# Reshaping a nanobody against a VapC45 PIN-like domain

Let's begin with a histidine. It sits on a helix of our target, a VapC45 PIN-like domain-containing protein, and its ring offers both hydrogen bonding and a flat face to rest against. All structures and binding outcomes here are computed rather than measured.

Here is the target: MSSPRNTASAKRKSKRSAERNSSAQKSSPPPEFLLDRCLGKGVAIGLAELGWIIHRITDHFPNDAQAITDEEWIDYGLCHGWIPLCKDSRIKSRPAERRPLVDHDAPLFYLDNQQLVITEMIARFHSAQAAIYRAIRRGGAAAYAVGPVGQRLRKTWP

And our starting nanobody: EVQLVESGGGLVQTGDSLRLSCAASGSISNIKQVAWFRQAPGKQRELVARVNQWGGERYADFAKVRFTISRDTAKQTVYLQMSSLRPEDTAVYYCAVKVSPKRYWGQGTQVTVSS

Folding the sequences together gives this model.
Amino acid sequence: MSSPRNTASAKRKSKRSAERNSSAQKSSPPPEFLLDRCLGKGVAIGLAELGWIIHRITDHFPNDAQAITDEEWIDYGLCHGWIPLCKDSRIKSRPAERRPLVDHDAPLFYLDNQQLVITEMIARFHSAQAAIYRAIRRGGAAAYAVGPVGQRLRKTWP
Amino acid sequence: EVQLVESGGGLVQTGDSLRLSCAASGSISNIKQVAWFRQAPGKQRELVARVNQWGGERYADFAKVRFTISRDTAKQTVYLQMSSLRPEDTAVYYCAVKVSPKRYWGQGTQVTVSS
Repeated sequence: MSSPRNTASAKRKSKRSAERNSSAQKSSPPPEFLLDRCLGKGVAIGLAELGWIIHRITDHFPNDAQAITDEEWIDYGLCHGWIPLCKDSRIKSRPAERRPLVDHDAPLFYLDNQQLVITEMIARFHSAQAAIYRAIRRGGAAAYAVGPVGQRLRKTWP
Repeated sequence: EVQLVESGGGLVQTGDSLRLSCAASGSISNIKQVAWFRQAPGKQRELVARVNQWGGERYADFAKVRFTISRDTAKQTVYLQMSSLRPEDTAVYYCAVKVSPKRYWGQGTQVTVSS
């Protein structure tokens, strides 16, 4: 249980101190997400019921967010610390989506299949939650494809 | 506009520990990253450690075992706990915060480790 980074102090700590330190080391809040319009209300509700902290762009922009560009809503969300979840990403063909990720040093996550029903979309995001959280904590501008349940998160840009 | 003030540097012996502090003030909403850098005489400034807004930490190889970055958001303070200091750790240590796309720097605090 002792830590090499504080050899004298760690060697003298009791088991009870180590247990308290372990339970008290949740230092950062869980990530919050801003959902692409195309994911829809059902995905937002489903993820929220599974404990995700979800925001929808349709709640933040006029005209059901129909006029807002990907660059604009992604930048808006990242200014609030909200990570973008997309139904699809054209990051390879549309460099404008990349700019807010670079500006905010943050990742984006998207589904790699546009023909999914709501329950499959929810299942894919949720089964990848641990990997998504690790990628967010690692930081860095990147796009990740979220594939079928059981597949590893795949970085597709850069 | 963010102002950063480092403290806690000084002259220490090989093997000692030291805790650096960095107080942040000004318009500090949306801090994306806090970090410590160092610059030894005749060398380029290099990352020591950083922590992003989601709590992810990264350390340079020389710092992985001996140094710990931490952040107290309520006090708007960043810390660097340094242990088992060596003469090669002698440098000016700089606090940095990123409020994308801009990075703000402190004035630096000198750490000198004697044999």

Numbering runs sequentially along each chain. Our histidine is target His104, and all three binding loops reach the site around it. In CDR1, Lys32 lies against His104 and hydrogen-bonds to it and to the target's Leu78 backbone, while binder Asn30 bonds to the backbone of target Cys79. In CDR2, Asn52, Trp54 and Gly55 hydrogen-bond to target Arg137, and the tryptophan rests on target Ile83, Ala106 and Ile136. In CDR3, Ser100 bonds to the target backbone at Asp103 and His104.

Each mutant is built on the current lead, the best binder so far.

## Lys32→Trp and Asn52→Tyr

The Lys32→Trp and Asn52→Tyr replacements compromise predicted affinity. Lys32 bonds to target Leu78 and His104, and Asn52 to the target's Arg137 backbone. The mutant has no reliable pose, so we can only infer that bulky aromatics fit these polar contacts poorly.

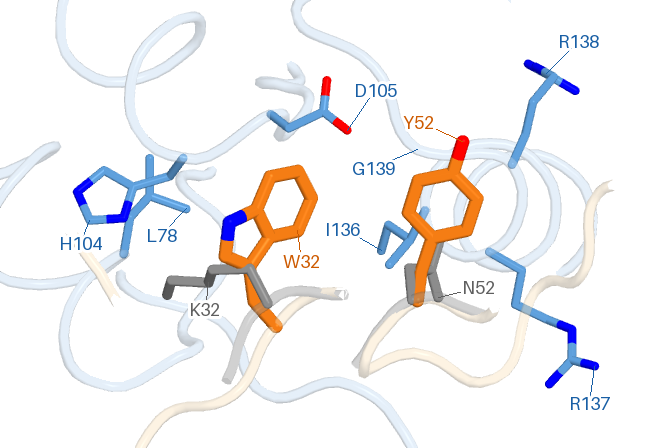
Lys32→Trp and Asn52→Tyr laid onto the earlier pose, with old side chains gray, new ones orange, and target residues including Leu78, His104 and Arg137 blue. The close-ups each come from a single predicted structure, whose polar contacts are dashed; the text follows the consensus of the predictions, so the two can differ.

## Asn30→Lys and Asn52→Tyr

The outcome of Asn30→Lys with Asn52→Tyr is a predicted loss of binding. These asparagines bond to the target backbone at Cys79 and Arg137, and the mutant cannot be placed with confidence. Tyr52 is common to both losses, which makes it a suspect, though it never appears alone.

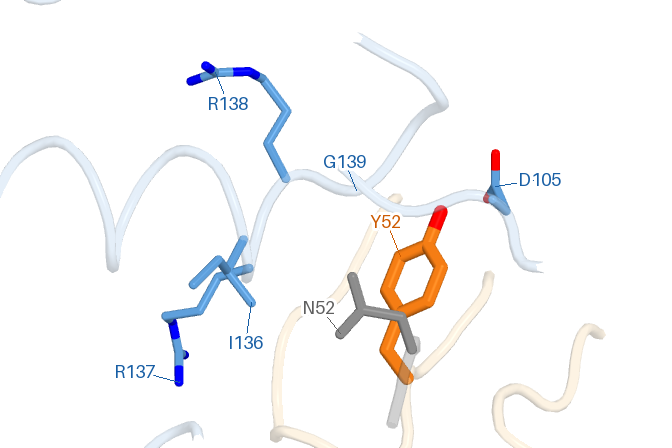
Asn52→Tyr laid onto the earlier pose, near target Asp105, Arg137 and Arg138.

## Ser100→Tyr and Pro101→Arg

The Ser100→Tyr, Pro101→Arg mutant roughly keeps its modelled affinity. Tyr100 trades serine's hydrogen bonds for packing against target Cys79 and His104. Where proline only grazes target Asp103, Arg101 forms a salt bridge with target Asp75. But the binder shifts, and its Asn30 loses the Cys79 bond. Gains and losses may cancel, and we keep the starting design.

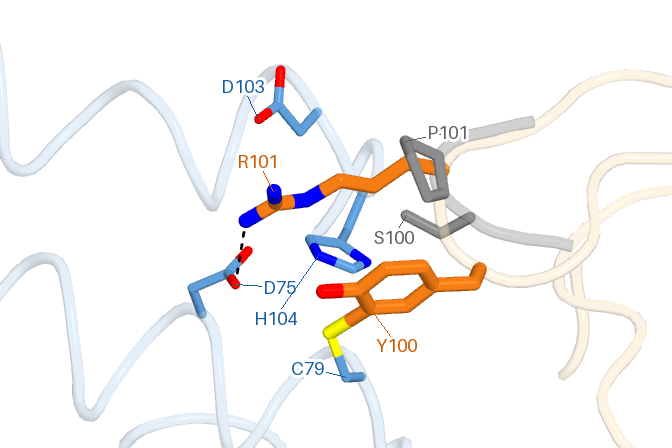
Ser100→Tyr and Pro101→Arg near target Asp75, Cys79 and His104, with the old binder laid onto the new pose.

## Lys32→His and Lys98→Leu

Next to the current lead, the Lys32→His, Lys98→Leu mutant is predicted to bind better. His32 gives up lysine's bonds to target Leu78 and His104 and settles against target Cys79. Position 98 stays in light contact, brushing target Asp103 and His104 instead of Asp103 and Asp105.

Now notice what happens elsewhere as the pose moves. Binder Gln33 hydrogen-bonds to target Asp105, while binder Arg50 forms a salt bridge with that aspartate and bonds to the target's Arg138 backbone. These gains plausibly outweigh the bonds lost from binder Asn30, Gly55 and Ser100 to target Cys79, Arg137 and Asp103, respectively. Both replacements go forward.

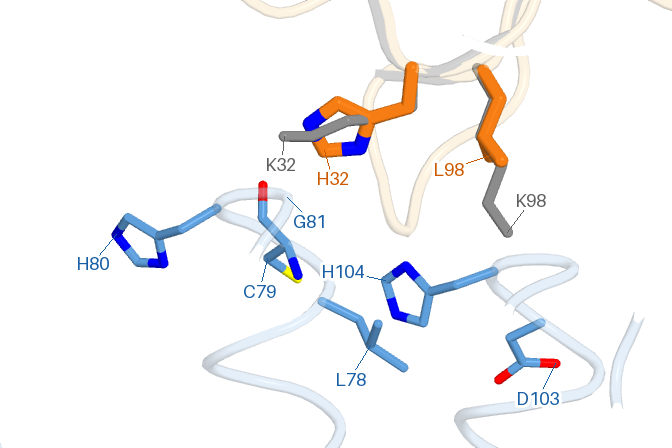
Lys32→His and Lys98→Leu near target Cys79, Asp103 and His104, with the old binder laid onto the new pose.

## Ile28→Thr and Ser100→Glu

Together, Ile28→Thr and Ser100→Glu severely compromise computed affinity. Ile28 has no steady partner, but Ser100 touches and hydrogen-bonds to target His104. No dependable pose emerges; perhaps a carboxylate is unwelcome so near the target's Asp103 and Asp105.

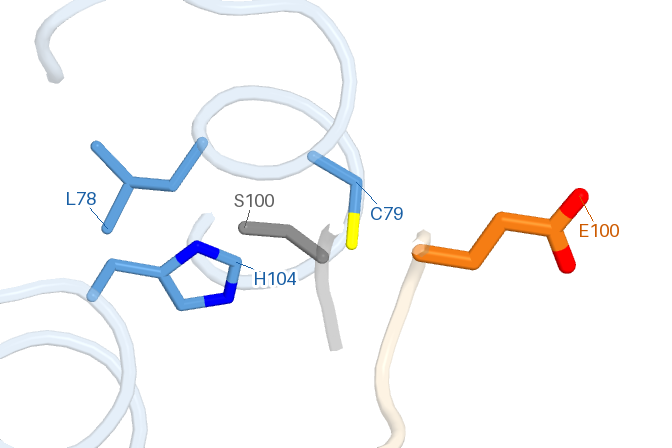
Ser100→Glu beside target Leu78, Cys79 and His104.

## Gly55→Lys and Tyr59→Ile

The outcome of Gly55→Lys with Tyr59→Ile is a large loss of predicted binding. Gly55 merely skims target Ser28, Tyr59 makes no lasting contact, and the mutant's placement is uncertain, so contacts don't explain this. Glycine may allow a turn that CDR2 needs.

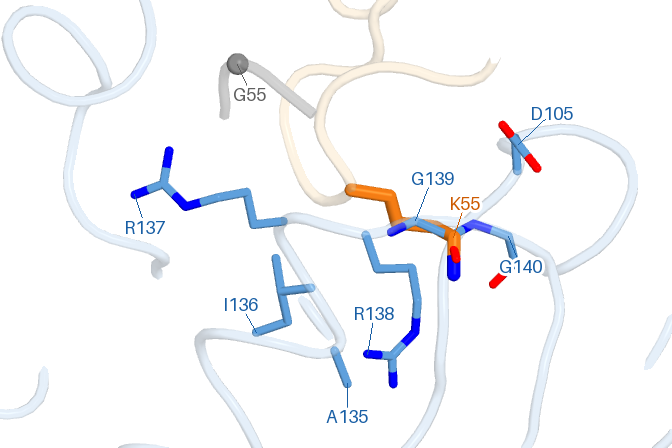
Gly55→Lys laid onto the earlier pose, near target Ile136, Arg137 and Arg138.

## Asn30→Gly and Ser100→Glu

The Asn30→Gly, Ser100→Glu mutant loses much of its expected affinity and finds no convincing pose. In the current lead, Asn30 has no stable contact, whereas Ser100 engages target His104. This second steep drop with Glu100 strengthens our suspicion of the acid, without isolating it.

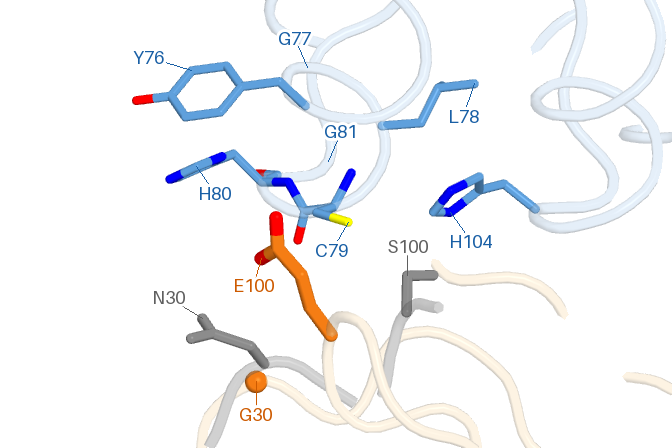
Asn30→Gly and Ser100→Glu laid onto the earlier pose, near target Leu78, Cys79 and His104.

## Gly56→Lys and Pro101→Arg

Next to the current lead, the Gly56→Lys, Pro101→Arg mutant is predicted to bind far worse. Gly56 lightly touches target Arg137 and Pro101 now leans on target His104; the new contacts are unresolved. Since Arg101 is tolerated alongside Tyr100 in the starting design, the trouble may be Lys56, or arginine's changed surroundings.

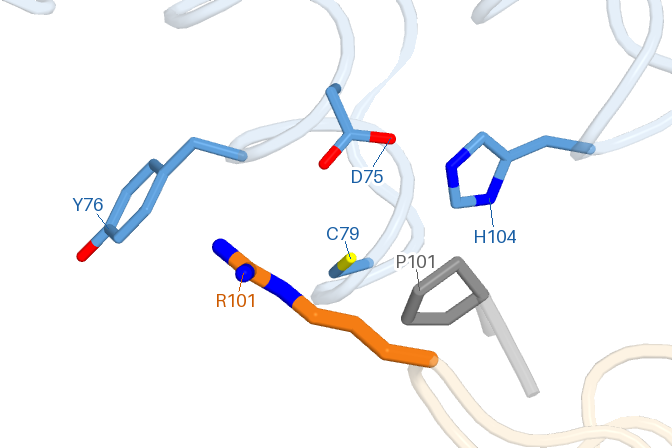
Pro101→Arg laid onto the earlier pose, near target Asp75, Cys79 and His104.

## Arg58→Tyr and Tyr59→Phe

The Arg58→Tyr and Tyr59→Phe replacements largely spare predicted affinity. The pose shifts, arginine's hydrogen bond to the target's Gly139 backbone disappears, and neither new ring finds a steady partner. That bond seems dispensable, but with nothing gained, the current lead stays.

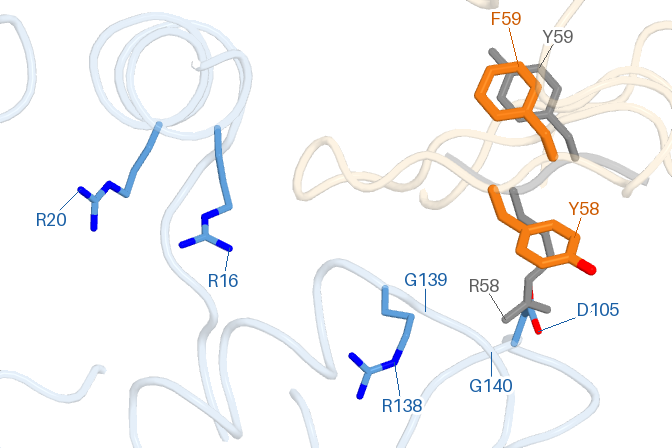
Arg58→Tyr and Tyr59→Phe with target Arg138, Gly139 and Gly140.

## His32→Ile, Gln33→Arg and Glu57→Asp

The outcome of His32→Ile, Gln33→Arg and Glu57→Asp is a loss of modelled binding. His32 rests on target Cys79, Gln33 bonds to target Asp105, and Glu57 has no regular contact. You might expect arginine to suit an aspartate, but no trustworthy pose appears. It may crowd binder Arg50, which already serves that charge.

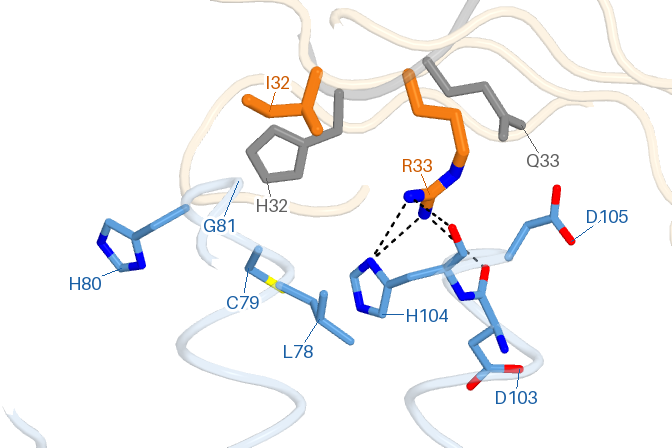
His32→Ile and Gln33→Arg near target Cys79, His104 and Asp105.

## Ser100→Asn and Lys102→His

The Ser100→Asn, Lys102→His mutant loses predicted affinity sharply, and its pose is in doubt. Lys102 has no consistent contact, so attention falls on Ser100 and its bond to target His104. Asparagine is neutral, which suggests that geometry may matter here as well as charge.

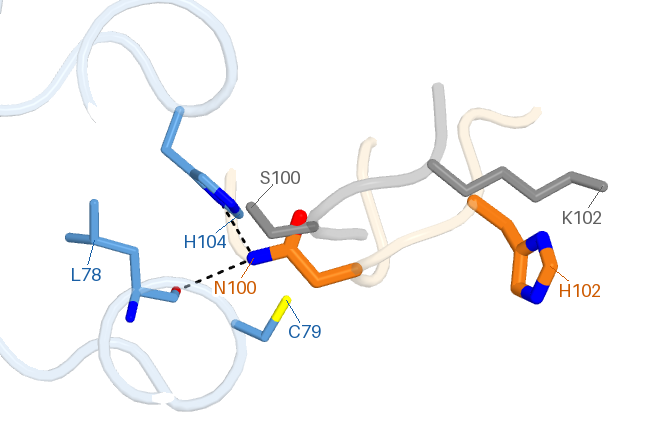
Ser100→Asn and Lys102→His with target Leu78, Cys79 and His104.

## Ile28→Thr, Asn30→Gly and Pro101→Gly

Next to the current lead, the Ile28→Thr, Asn30→Gly, Pro101→Gly mutant is predicted to bind far better. Positions 28 and 30 make no steady contact before or after. At 101, proline's packing against target His104 gives way to a hydrogen bond from glycine's backbone.

As the binder resettles, His32 and Arg58 gain bonds to the target backbone at Leu78 and Arg138, respectively, while binder Ser100 loses its hold on His104. The glycines may let the loops seat more comfortably, but we cannot apportion the credit. All three replacements go forward.

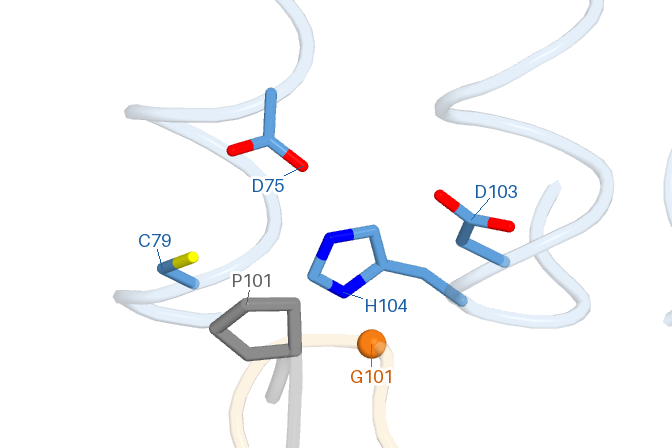
Pro101→Gly beside target Asp75, Cys79, Asp103 and His104.

## Asn52→Asp, Gln53→Trp and Ser100→Leu

The combination of Asn52→Asp, Gln53→Trp and Ser100→Leu badly compromises computed affinity, leaving no clear pose. Gln53 only brushes target Pro29 and Gly81, and Ser100 target Cys79 and His104. Asn52, however, bonds to the target's Arg137 backbone. If its amide is the donor, aspartate cannot substitute, though the added bulk at 53 and 100 could also hurt.

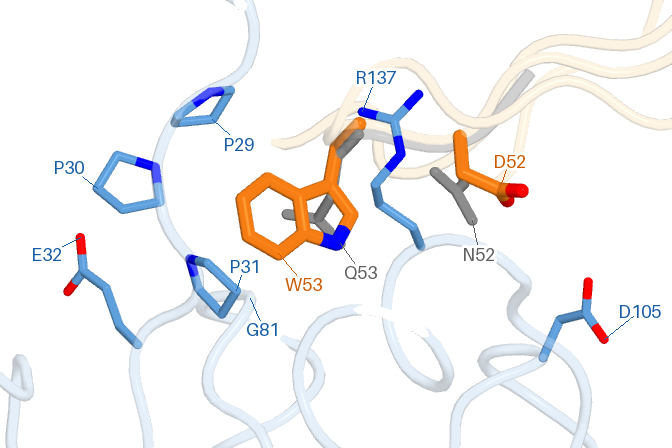
Asn52→Asp and Gln53→Trp laid onto the earlier pose, near target Pro29, Gly81 and Arg137.

## Leu98→Tyr and Gly101→Leu

The outcome of Leu98→Tyr with Gly101→Leu is a steep loss of predicted binding. Both positions now meet target His104, Leu98 by packing and Gly101 through its backbone. We have no secure picture of the mutant, but larger side chains may crowd the histidine.

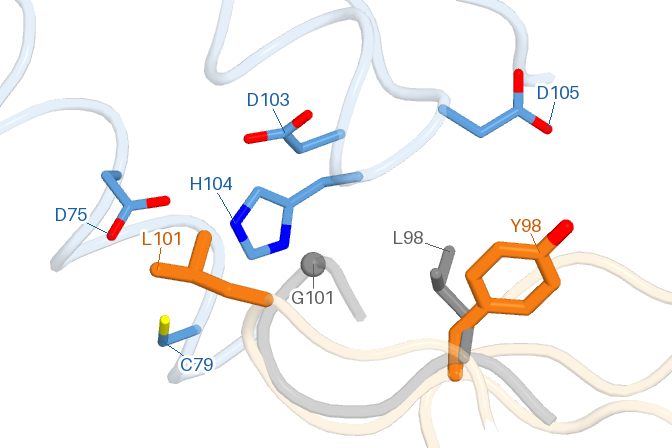
Leu98→Tyr and Gly101→Leu laid onto the earlier pose, near target Asp103, His104 and Asp105.

## Arg50→Gln and Asn52→Asp

The Arg50→Gln, Asn52→Asp mutant loses a great deal of modelled affinity and cannot be positioned reliably. The original pair holds target Asp105 and the backbone of Arg137 and Arg138. Glutamine cannot keep the salt bridge, and the new acid may be repelled by Asp105 and nearby carbonyls.

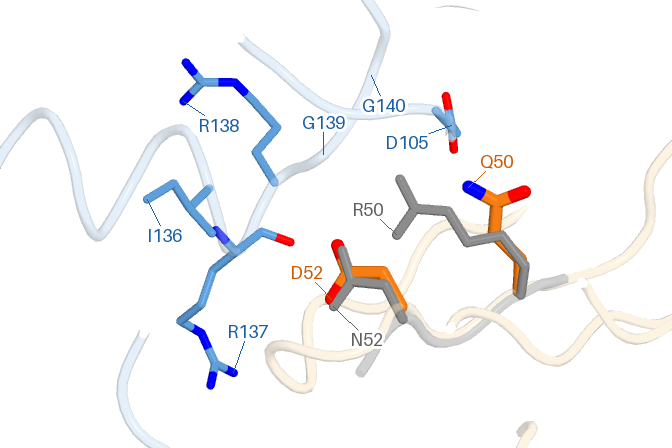
Arg50→Gln and Asn52→Asp laid onto the earlier pose, near target Asp105, Arg137 and Arg138.

## Arg50→Asp and Gly101→His

Next to the current lead, the Arg50→Asp, Gly101→His mutant is expected to bind far worse. With no settled pose, we reason from the old contacts. An acid replaces the positive partner of target Asp105, probably turning attraction into repulsion, and a ring at 101 may disturb the backbone bond to target His104.

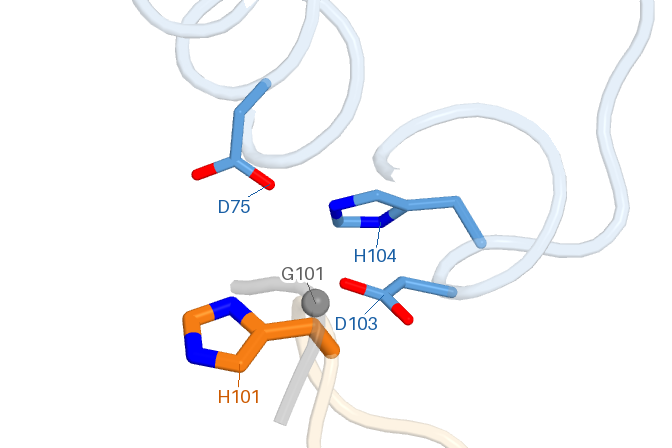
Gly101→His beside target Asp75, Asp103 and His104.

## Arg58→Lys and Val99→Ile

The Arg58→Lys and Val99→Ile replacements boost predicted affinity. Arginine's bond to the target's Arg138 backbone goes, and neither new side chain steadily touches the target. In the shifted pose, binder Gly55 regains its backbone bond to target Arg137, while binder Trp54 stops packing on that residue and binder Gly101 loses its bond to target His104. These contacts don't readily explain the gain. Both replacements are kept.

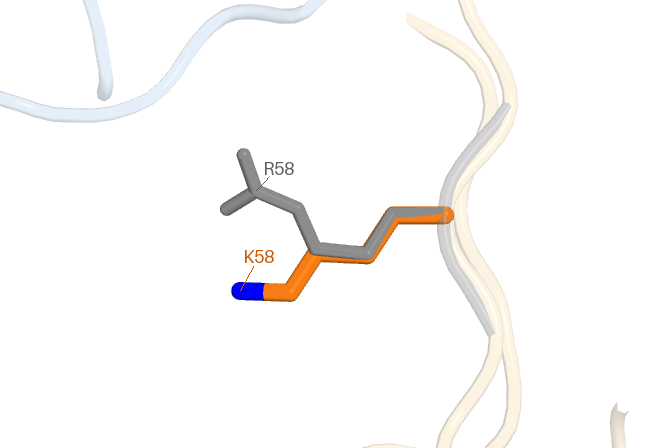
Arg58→Lys with the old binder laid onto the new pose and no target residue close enough to draw.

## His32→Leu, Gln53→Ser and Trp54→Thr

The outcome of His32→Leu, Gln53→Ser and Trp54→Thr is a large predicted loss of binding, with no credible pose. Gln53 is peripheral, but Trp54 covers target Pro31, Ile83 and Ile136, a patch threonine is probably too small to span. Leucine also lacks the polar ring of His32, which meets target Leu78 and Cys79. Either change could account for the drop.

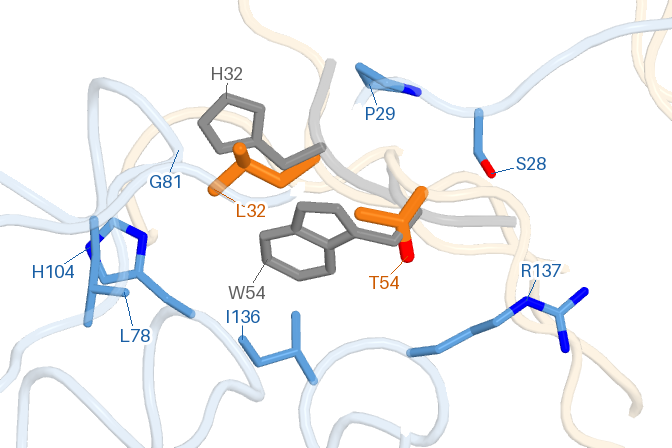
His32→Leu and Trp54→Thr laid onto the earlier pose, near target Ser28, Leu78 and Ile136.

## What this target wants

Our best design is the lead that gains Arg58→Lys and Val99→Ile, on top of Ile28→Thr, Asn30→Gly, Lys32→His, Lys98→Leu and Pro101→Gly. It is predicted to bind far better than the start, through a confidently modelled interface.

Here is its sequence: EVQLVESGGGLVQTGDSLRLSCAASGSTSGIHQVAWFRQAPGKQRELVARVNQWGGEKYADFAKVRFTISRDTAKQTVYLQMSSLRPEDTAVYYCAVLISGKRYWGQGTQVTVSS

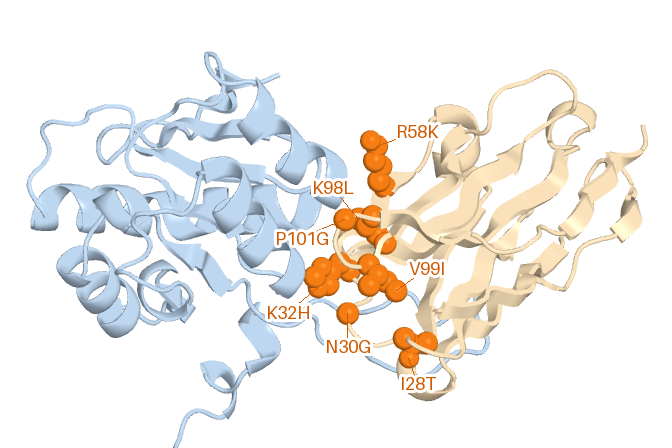
The whole final complex, with the target pale blue, the binder pale orange, and side chains that differ from the start as orange spheres.

So what do the predictions favor? Because replacements always come in groups, our lessons are inferences. The favored binder meets target Asp105 with a positive Arg50 and a neutral, polar Gln33. Its His32, Asn52 and Arg50 hydrogen-bond to the target backbone at Leu78, Arg137 and Arg138, respectively. It lays a large aromatic, Trp54, across target Pro31, Ile83 and Ile136, and a medium hydrophobic side chain, Leu98, against target His104. It keeps glycine at 55, whose backbone bonds to target Arg137, and at 56 and 101.

The predictions disfavor mutants with acids at binder positions 50, 52 or 100, tyrosine at 52 or 98, tryptophan or aliphatic side chains at 32, or a small residue at 54. And each predicted gain comes with a shift in pose, so judge a replacement by what happens across the whole interface.